# Mutating a minibinder against a Streptomyces TOBE domain-containing protein

The target was a TOBE domain-containing protein from Streptomyces.

Target sequence: MDPWLASFVGDAVFVPGTADKDVATTALGRIPLAAAPAGRREGLVFLRPEQLRLAEPDGADAEGVVTDVRFFGHDALVTVAVAGLDEPVDIRTAAPLRVEPGRRVGVRLTGEATLHPGTA

Starting binder: SRELERIEARLSLILERLFDLLEEVAALAMEEGSKELTEIADELTDIYKRIKRIKNRVRAEIRRRAAQQ

The predicted pose of the binder on its target:
């Protein structure tokens, strides 16, 4: 991948999650797992920015505050500080958009994720 | 500066490549039930986070210089 293109992709996040069958529960919400572990499992859920969506705060599984917005032609990278997470998350979305730093937003997950069964 | 922007972009590419590798190692660790691969994935995760912090410092410097103009 061209380094310039990688700049607007955003950074992935690793969130603690608990898996029950084929669904993990995290501070960002619930998300299906590509491979279901046997029984209950704790681990890290690996999420790419394109797996997150901006939503209205009232209808979302997670709520946060926008800390940064960067524009890349028809796309934008929105950084959100989410309650319950130590680091902000990057969300890729289409531009134009009507969000600015300081605004409260909801966060919703899409797609499937990978669970890392880590010990730490 | 254009140089710092290019450095930030290269750090973003490194992070993207590292995440792809991390997903592969983590998936294999889970599939095999391997403690060693799990520990390797944990270390790669820590490295990812450190590089991300470095990239954030580069971005902060870019913003600082822009504010001085």
């Amino acid at each position: 991948m061209d380094p310039w293109l990688a700049s607007f992709v955003g950074d992935a996040v690793f969130v603690p999650g608990t898996a029950d069958k084929d669904v993990a529960t995290t501070a960002l919400g619930r998300i299906p797992l590509a491979a279901a572990p046997a029984g209950r499992r704790e681990g890290l859920v690996f999420l790419r920015p394109e797996q997150l969506r901006l939503a209205e705060p009232d209808g979302a599984d997670a709520e946060g505050v926008v800390t940064d917005v960067r524009f890349f032609g028809h796309d934008a990278l929105v950084t959100v500080a989410v309650a319950g997470l130590d680091e902000p998350v990057d969300i890729r979305t289409a531009a134009p958009l009507r969000v600015e730093p300081g605004r409260r937003v909801g966060v919703r997950l899409t797609g499937e994720a990978t669970l890392h069964p880590g010990t730490a | 500066s254009r140089e710092l922007e290019r450095i930030e972009a290269r750090l973003s590419l490194i992070l993207e490549r590292l995440f792809d590798l991390l997903e592969e190692v983590a998936a294999l660790a889970m599939e095999e039930g391997s403690k060693e691969l799990t520990e390797i994935a944990d270390e790669l995760t820590d490295i990812y986070k450190r590089i991300k912090r470095i990239k954030n410092r580069v971005r902060a410097e870019i913003r600082r210089r822009a504010a001085q103009q």

All structures and outcomes here were computed, and none was measured in an experiment.

## Around the target's D11 and A12

For the binder variant L15->R/Y48->R, predicted binding deteriorated sharply. Binder Y48, on helix 2, had hydrogen-bonded to the backbone of target A12 and rested against target F14, while L15, on helix 1, only grazed target D11. The variant could not be placed reliably. Trading an aromatic ring for a flexible, charged chain may have hurt, but either mutation could be responsible.

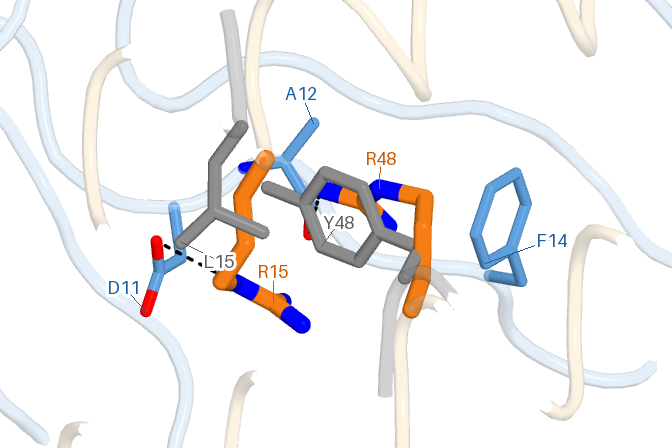
Y48->R and L15->R near target D11, A12 and F14, with old side chains in gray, new ones in orange and target residues in blue. Throughout, dashed lines are the polar contacts of just the one model drawn; the text counts only contacts that most of the models share.

Binding with S12->D/Y48->H was predicted to worsen. The shorter histidine kept the contact with target F14 but lost the hydrogen bond to A12. On helix 1, the new aspartate hydrogen-bonded to target S7 but brought its negative charge close to target D11. Both the missing bond and the repulsion were plausible costs.

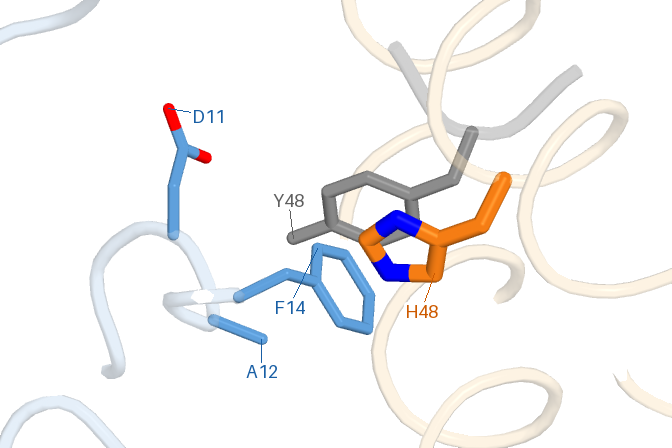
Y48->H with target D11, A12 and F14.

If I had to sum up the prediction for S12->G/A41->P in a word, it'd be worse. Binder S12 had just brushed target A6, and A41, on helix 2, had sat against target H116. No dependable model of the complex emerged. Glycine and proline both tend to destabilize helices, so the problem may have been the binder's own fold.

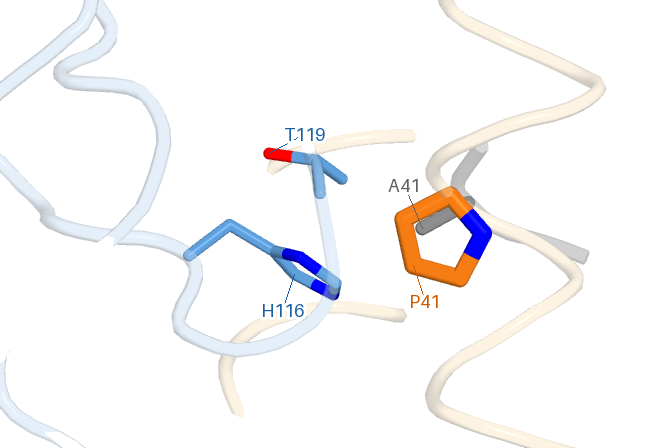
A41->P with target H116 and T119.

For the K55->G variant, computed binding deteriorated. This helix 2 lysine had formed a salt bridge with target D11, which glycine cannot do. Binder R59 picked up D11, but the bridges from binder E8 to target R70 and from binder K52 to target E87 disappeared. I'd infer that the lysine helped through its charge, its support of the helix, or both.

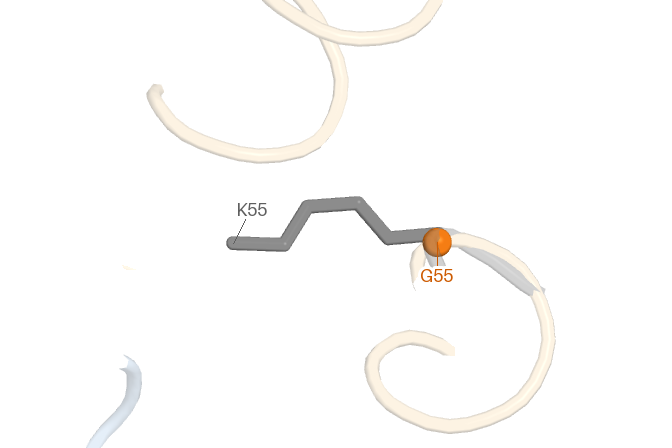
K55->G, with the old binder laid onto the new pose.

## The target's N-terminal end and neighboring strands

Binding with L13->V/T45->M held in the prediction, and the starting design remained the current lead. On helix 1, the smaller valine touched target P3 instead of M1 and A6. On helix 2, methionine extended threonine's contact with target F14 to include L44 and F46. A gain at one site may have offset a loss at the other.

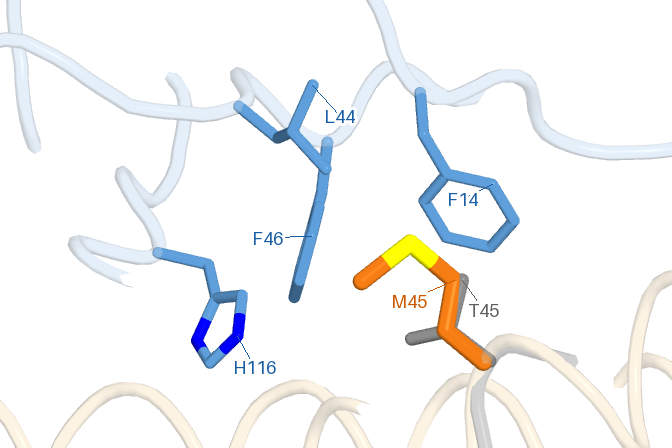
T45->M with target F14, L44, F46 and H116.

My verdict on L13->F/K55->P, as modelled, was much worse. No trustworthy binding position was found. Phenylalanine added bulk where leucine had fitted against target M1 and A6, while proline removed the salt bridge to target D11 and probably distorted helix 2. The two effects could not be separated.

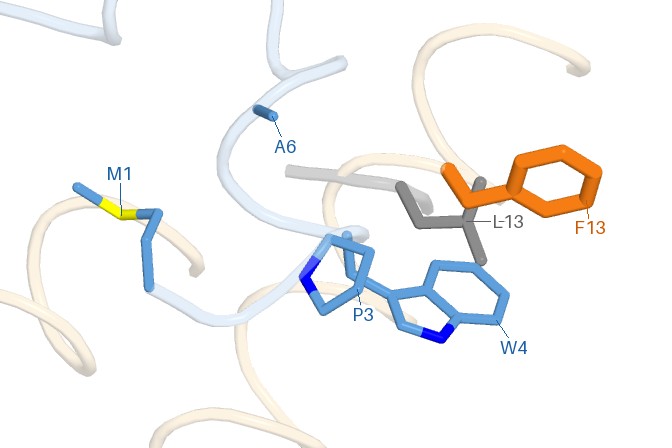
L13->F with target M1, P3, W4 and A6.

For the S12->Y/K52->L variant, expected binding declined. Tyrosine reached target V9, and leucine retained lysine's contact with target D11 but could not form its salt bridge with E87. Binder A26 also came away from target F46. Placing a hydrocarbon side chain between acidic residues may have cost something, though it was not tested alone.

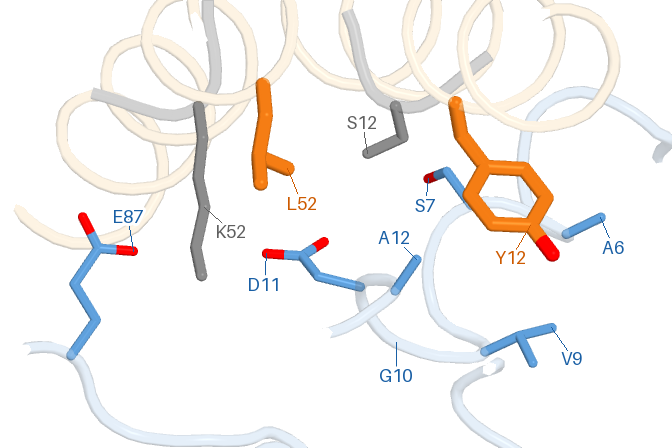
S12->Y and K52->L with target A6, S7, V9, G10, D11, A12 and E87.

## The edges near target R48 and H116

Binding with E23->D/A41->E worsened in the model. Shortening the helix 1 acid broke its salt bridge with target R48. The new glutamate at 41 hydrogen-bonded to target H116 and touched P117, but binder A26 lost target F46 and H116, and binder M30 lost target L115. The larger side chain may have wedged this end of the interface open.

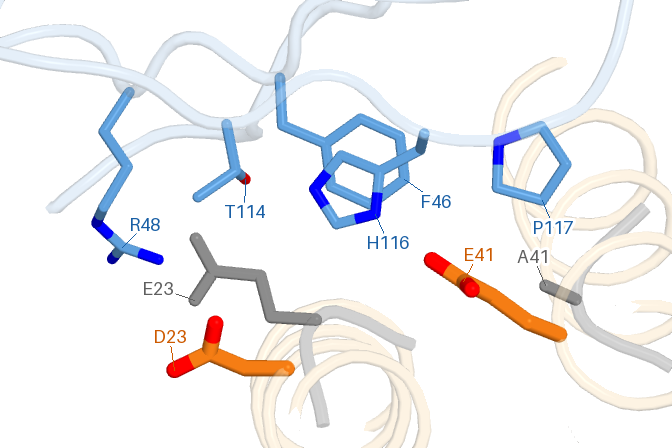
A41->E and E23->D with target F46, R48, T114, H116 and P117.

In a word, the forecast for A9->L/M30->E was worse. Both positions lay on helix 1. Leucine met target M1 and A6 where alanine had met P3. Glutamate gave up methionine's nonpolar contacts with target L115 and P117 for a salt bridge to target R40 and a hydrogen bond to the backbone of target A38. Exposed polar pairs compete with water, which may explain why they did not rescue the variant.

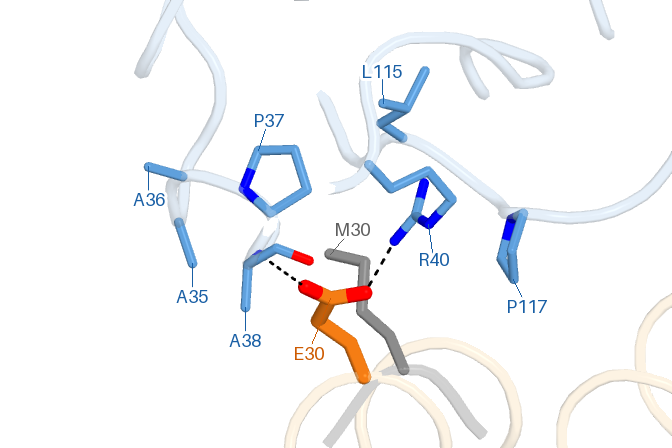
M30->E with target A35, A36, P37, A38, R40, L115 and P117.

For the L13->R/T38->E variant, predicted binding weakened. Arginine only skimmed target M1 and A6, where leucine had nestled. On helix 2, threonine had lightly touched target H116, P117 and G118, and its replacement bridged to target R40. Meanwhile binder A26 lost target F46 and binder M30 lost target L115. Again, reaching R40 coincided with lost nonpolar contact.

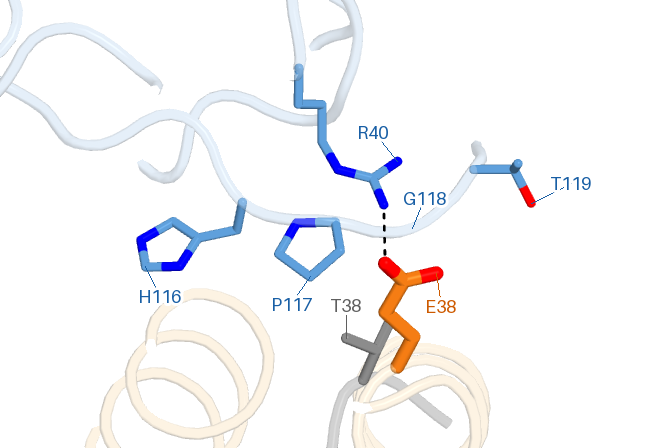
T38->E with target R40, H116, P117, G118 and T119.

## The target's F14 and F46

Binding with L13->R/T45->I was predicted to improve, and this variant became the current lead. Isoleucine is branched like threonine but larger and without the hydroxyl, and it touched target L44, F46 and A120 as well as F14. Arginine made only glancing contact with target A6, and binder M30 left target L115 and P117. Since L13->R had also appeared in a losing variant, I suspect better hydrophobic filling at 45 drove the gain, although T45->I was never tried alone.

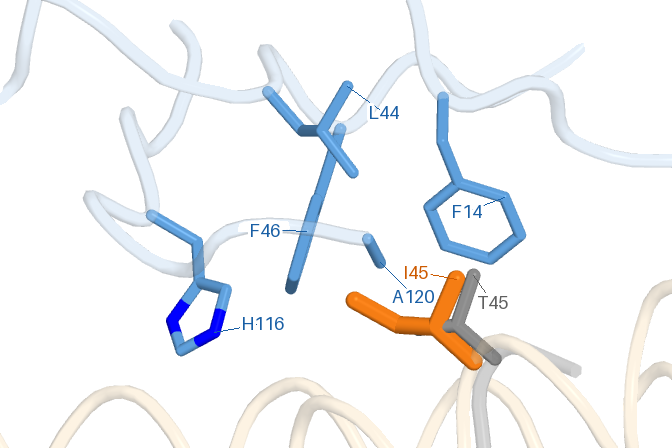
T45->I with target F14, L44, F46, H116 and A120.

If I had to sum up the prediction for L22->I in a word, it'd be better. In the current lead, this helix 1 leucine had contacted only target F14, whereas isoleucine reached F46 too. The two side chains are isomers, so the benefit probably came from shape, with the branch nearer the backbone fitting the aromatic pair better. The mutation was carried forward.

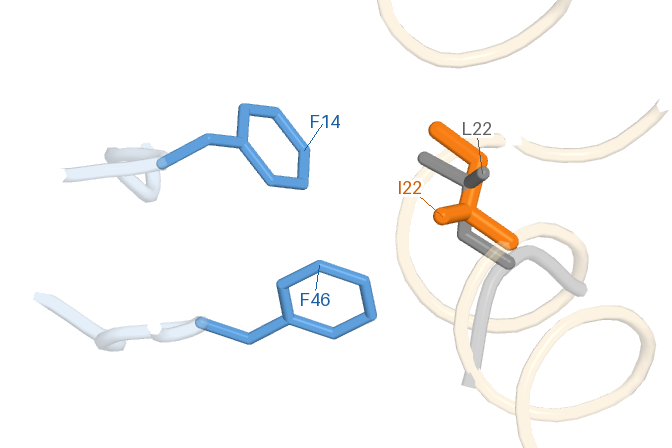
L22->I with target F14 and F46.

## The charged flanks and the face of binder helix 1

For the K55->H/R63->Y variant, modelled binding fell steeply. Both helix 2 positions lost salt bridges: histidine offered target D11 just a hydrogen bond, and tyrosine hardly reached target D68 and R70. Binder K52 also lost its bridge to target E87. Removing the repulsion between binder R63 and target R70 apparently did not make up for stripping positive charge from this acidic flank.

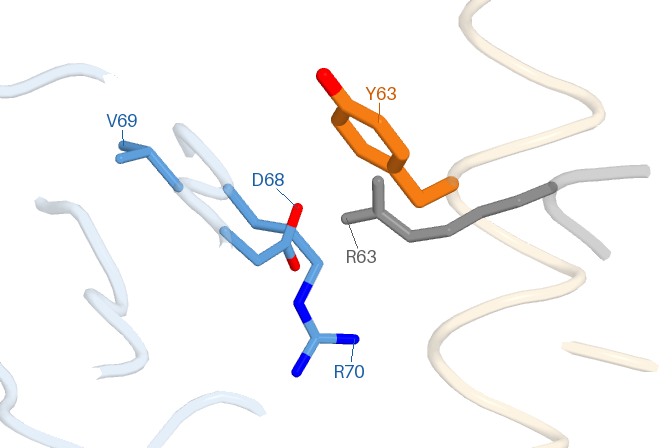
R63->Y with target D68, V69 and R70.

Binding with E23->S/R63->N was expected to worsen. Binder E23 had both lain against target F46 and paired with target R48, and serine kept only a faint touch on F46. Asparagine, short and neutral, lost the bridge to target D68. Both sites seemed to suit long, charged side chains, though the blame could not be divided.

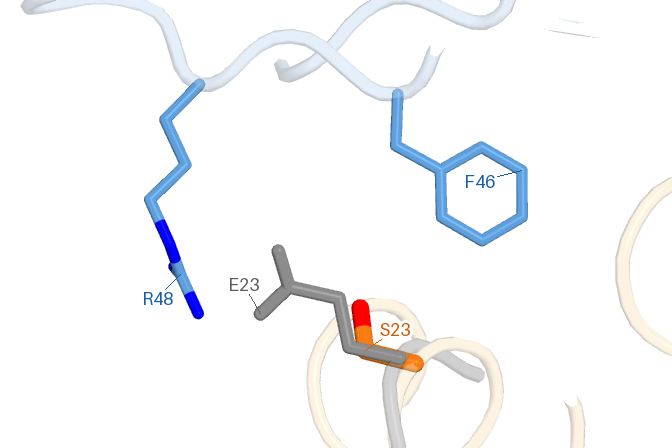
E23->S with target F46 and R48.

My one-word summary of S12->Y/K52->M, as computed, would be neutral, so the current lead stayed. Tyrosine lay against target S7, F8 and G10 instead of A6. Methionine kept target D11 but lost the bridge to E87, while binder R59 gained one to target D90. That bridge to E87 therefore looked dispensable here. The earlier leucine version had a different background, so this was no clean comparison of methionine with leucine.

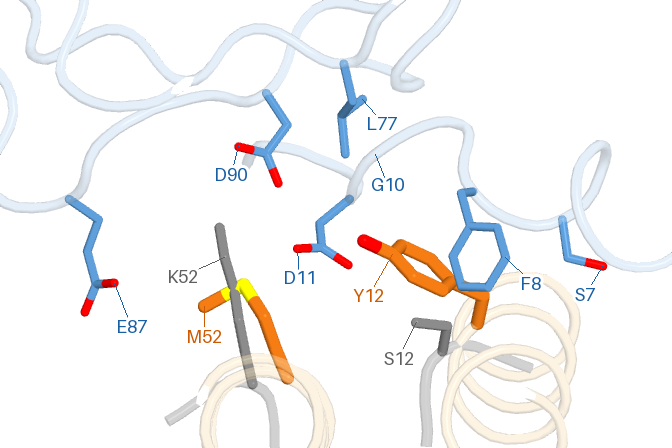
S12->Y and K52->M with target S7, F8, G10, D11, L77, E87 and D90.

For the F19->G/E23->D variant, predicted binding deteriorated badly. Binder F19, in the middle of helix 1, had spanned target A12, F14, F46 and R48. Glycine left almost none of that, and binder I22 and A26 lost target F46 as well. This time the aspartate kept the salt bridge to target R48, which points to the missing ring as the likelier cause.

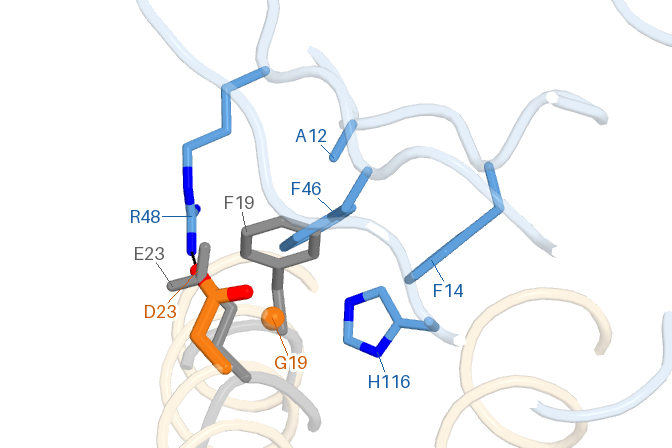
F19->G and E23->D with target A12, F14, F46, R48 and H116.

Binding with R53->Q held in the model, and the mutation was not kept. This helix 2 arginine had only grazed target E87, and glutamine made no lasting contact. Binder Y48 lost some contact with target A12, without apparent cost. A charge this peripheral probably contributed little.

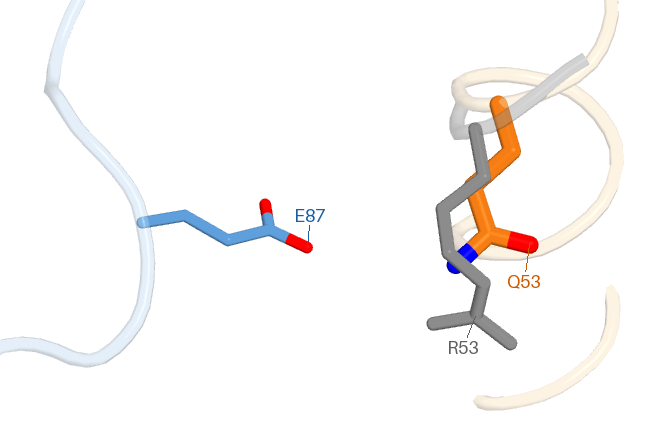
R53->Q with target E87.

In a word, the prediction for R13->L/I62->R was better, and both mutations were kept. The restored leucine settled against target M1, P3 and A6, a nonpolar patch that arginine had scarcely touched. Binder E16 gained a salt bridge to target R48, while binder E8 lost its bridge to target R70. Position 62, on helix 2, made no consistent target contact before or after, so the contacts favor leucine as the explanation and cannot say what the new arginine did.

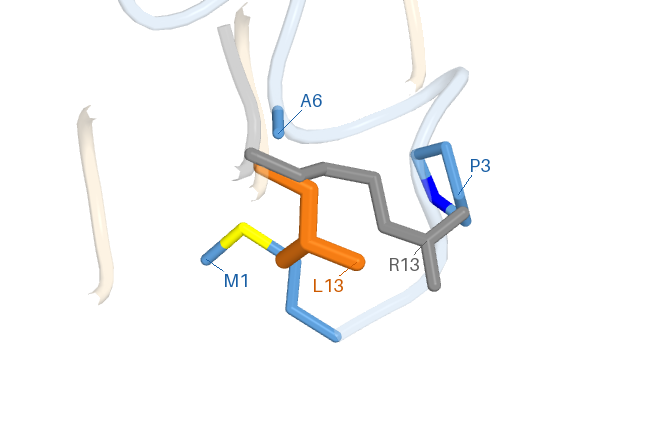
R13->L with target M1, P3 and A6.

## What the target wants from a binder

The best design carried L22->I/T45->I/I62->R, with L13 back as it began. It was predicted to bind far better than the starting design, with a confidently modelled interface.

Best design: SRELERIEARLSLILERLFDLIEEVAALAMEEGSKELTEIADELIDIYKRIKRIKNRVRAERRRRAAQQ

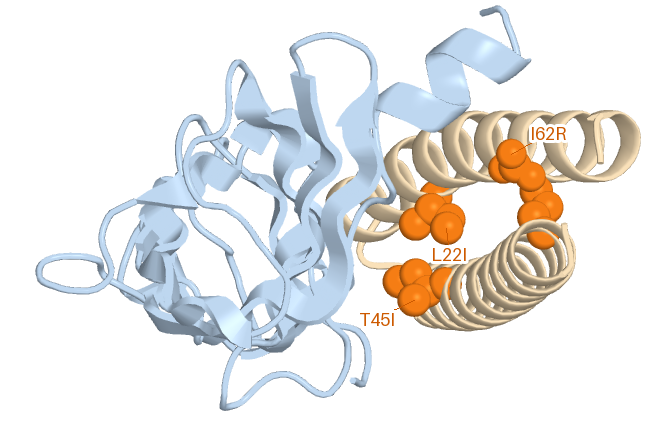
The whole final complex, with the target in pale blue, the binder in pale orange and side chains that differ from the start as orange spheres.

The predictions favored hydrophobic cover over target F14 and F46, supplied by binder F19, I22 and I45, together with Y48, whose hydroxyl could also bond to the target A12 backbone. Leucine at binder 13 suited the target's M1, P3 and A6, although other residues were tolerated in some combinations. A small residue at binder 41 looked safest beside target H116.

Around that core, the models favored complementary charges: acids at binder 16, 20 and 23 for target R48, lysine at 55 for target D11, and arginine at 63 for target D68. Binder 52 and 53 looked more forgiving.

The predictions argued against glycine or proline in the helices, replacing F19 or Y48, neutralizing the main salt bridges, and trading nonpolar contact for a bridge to target R40. Most of this came from paired mutations, and the cleanest evidence was for isoleucine at 22 and for lysine over glycine at 55.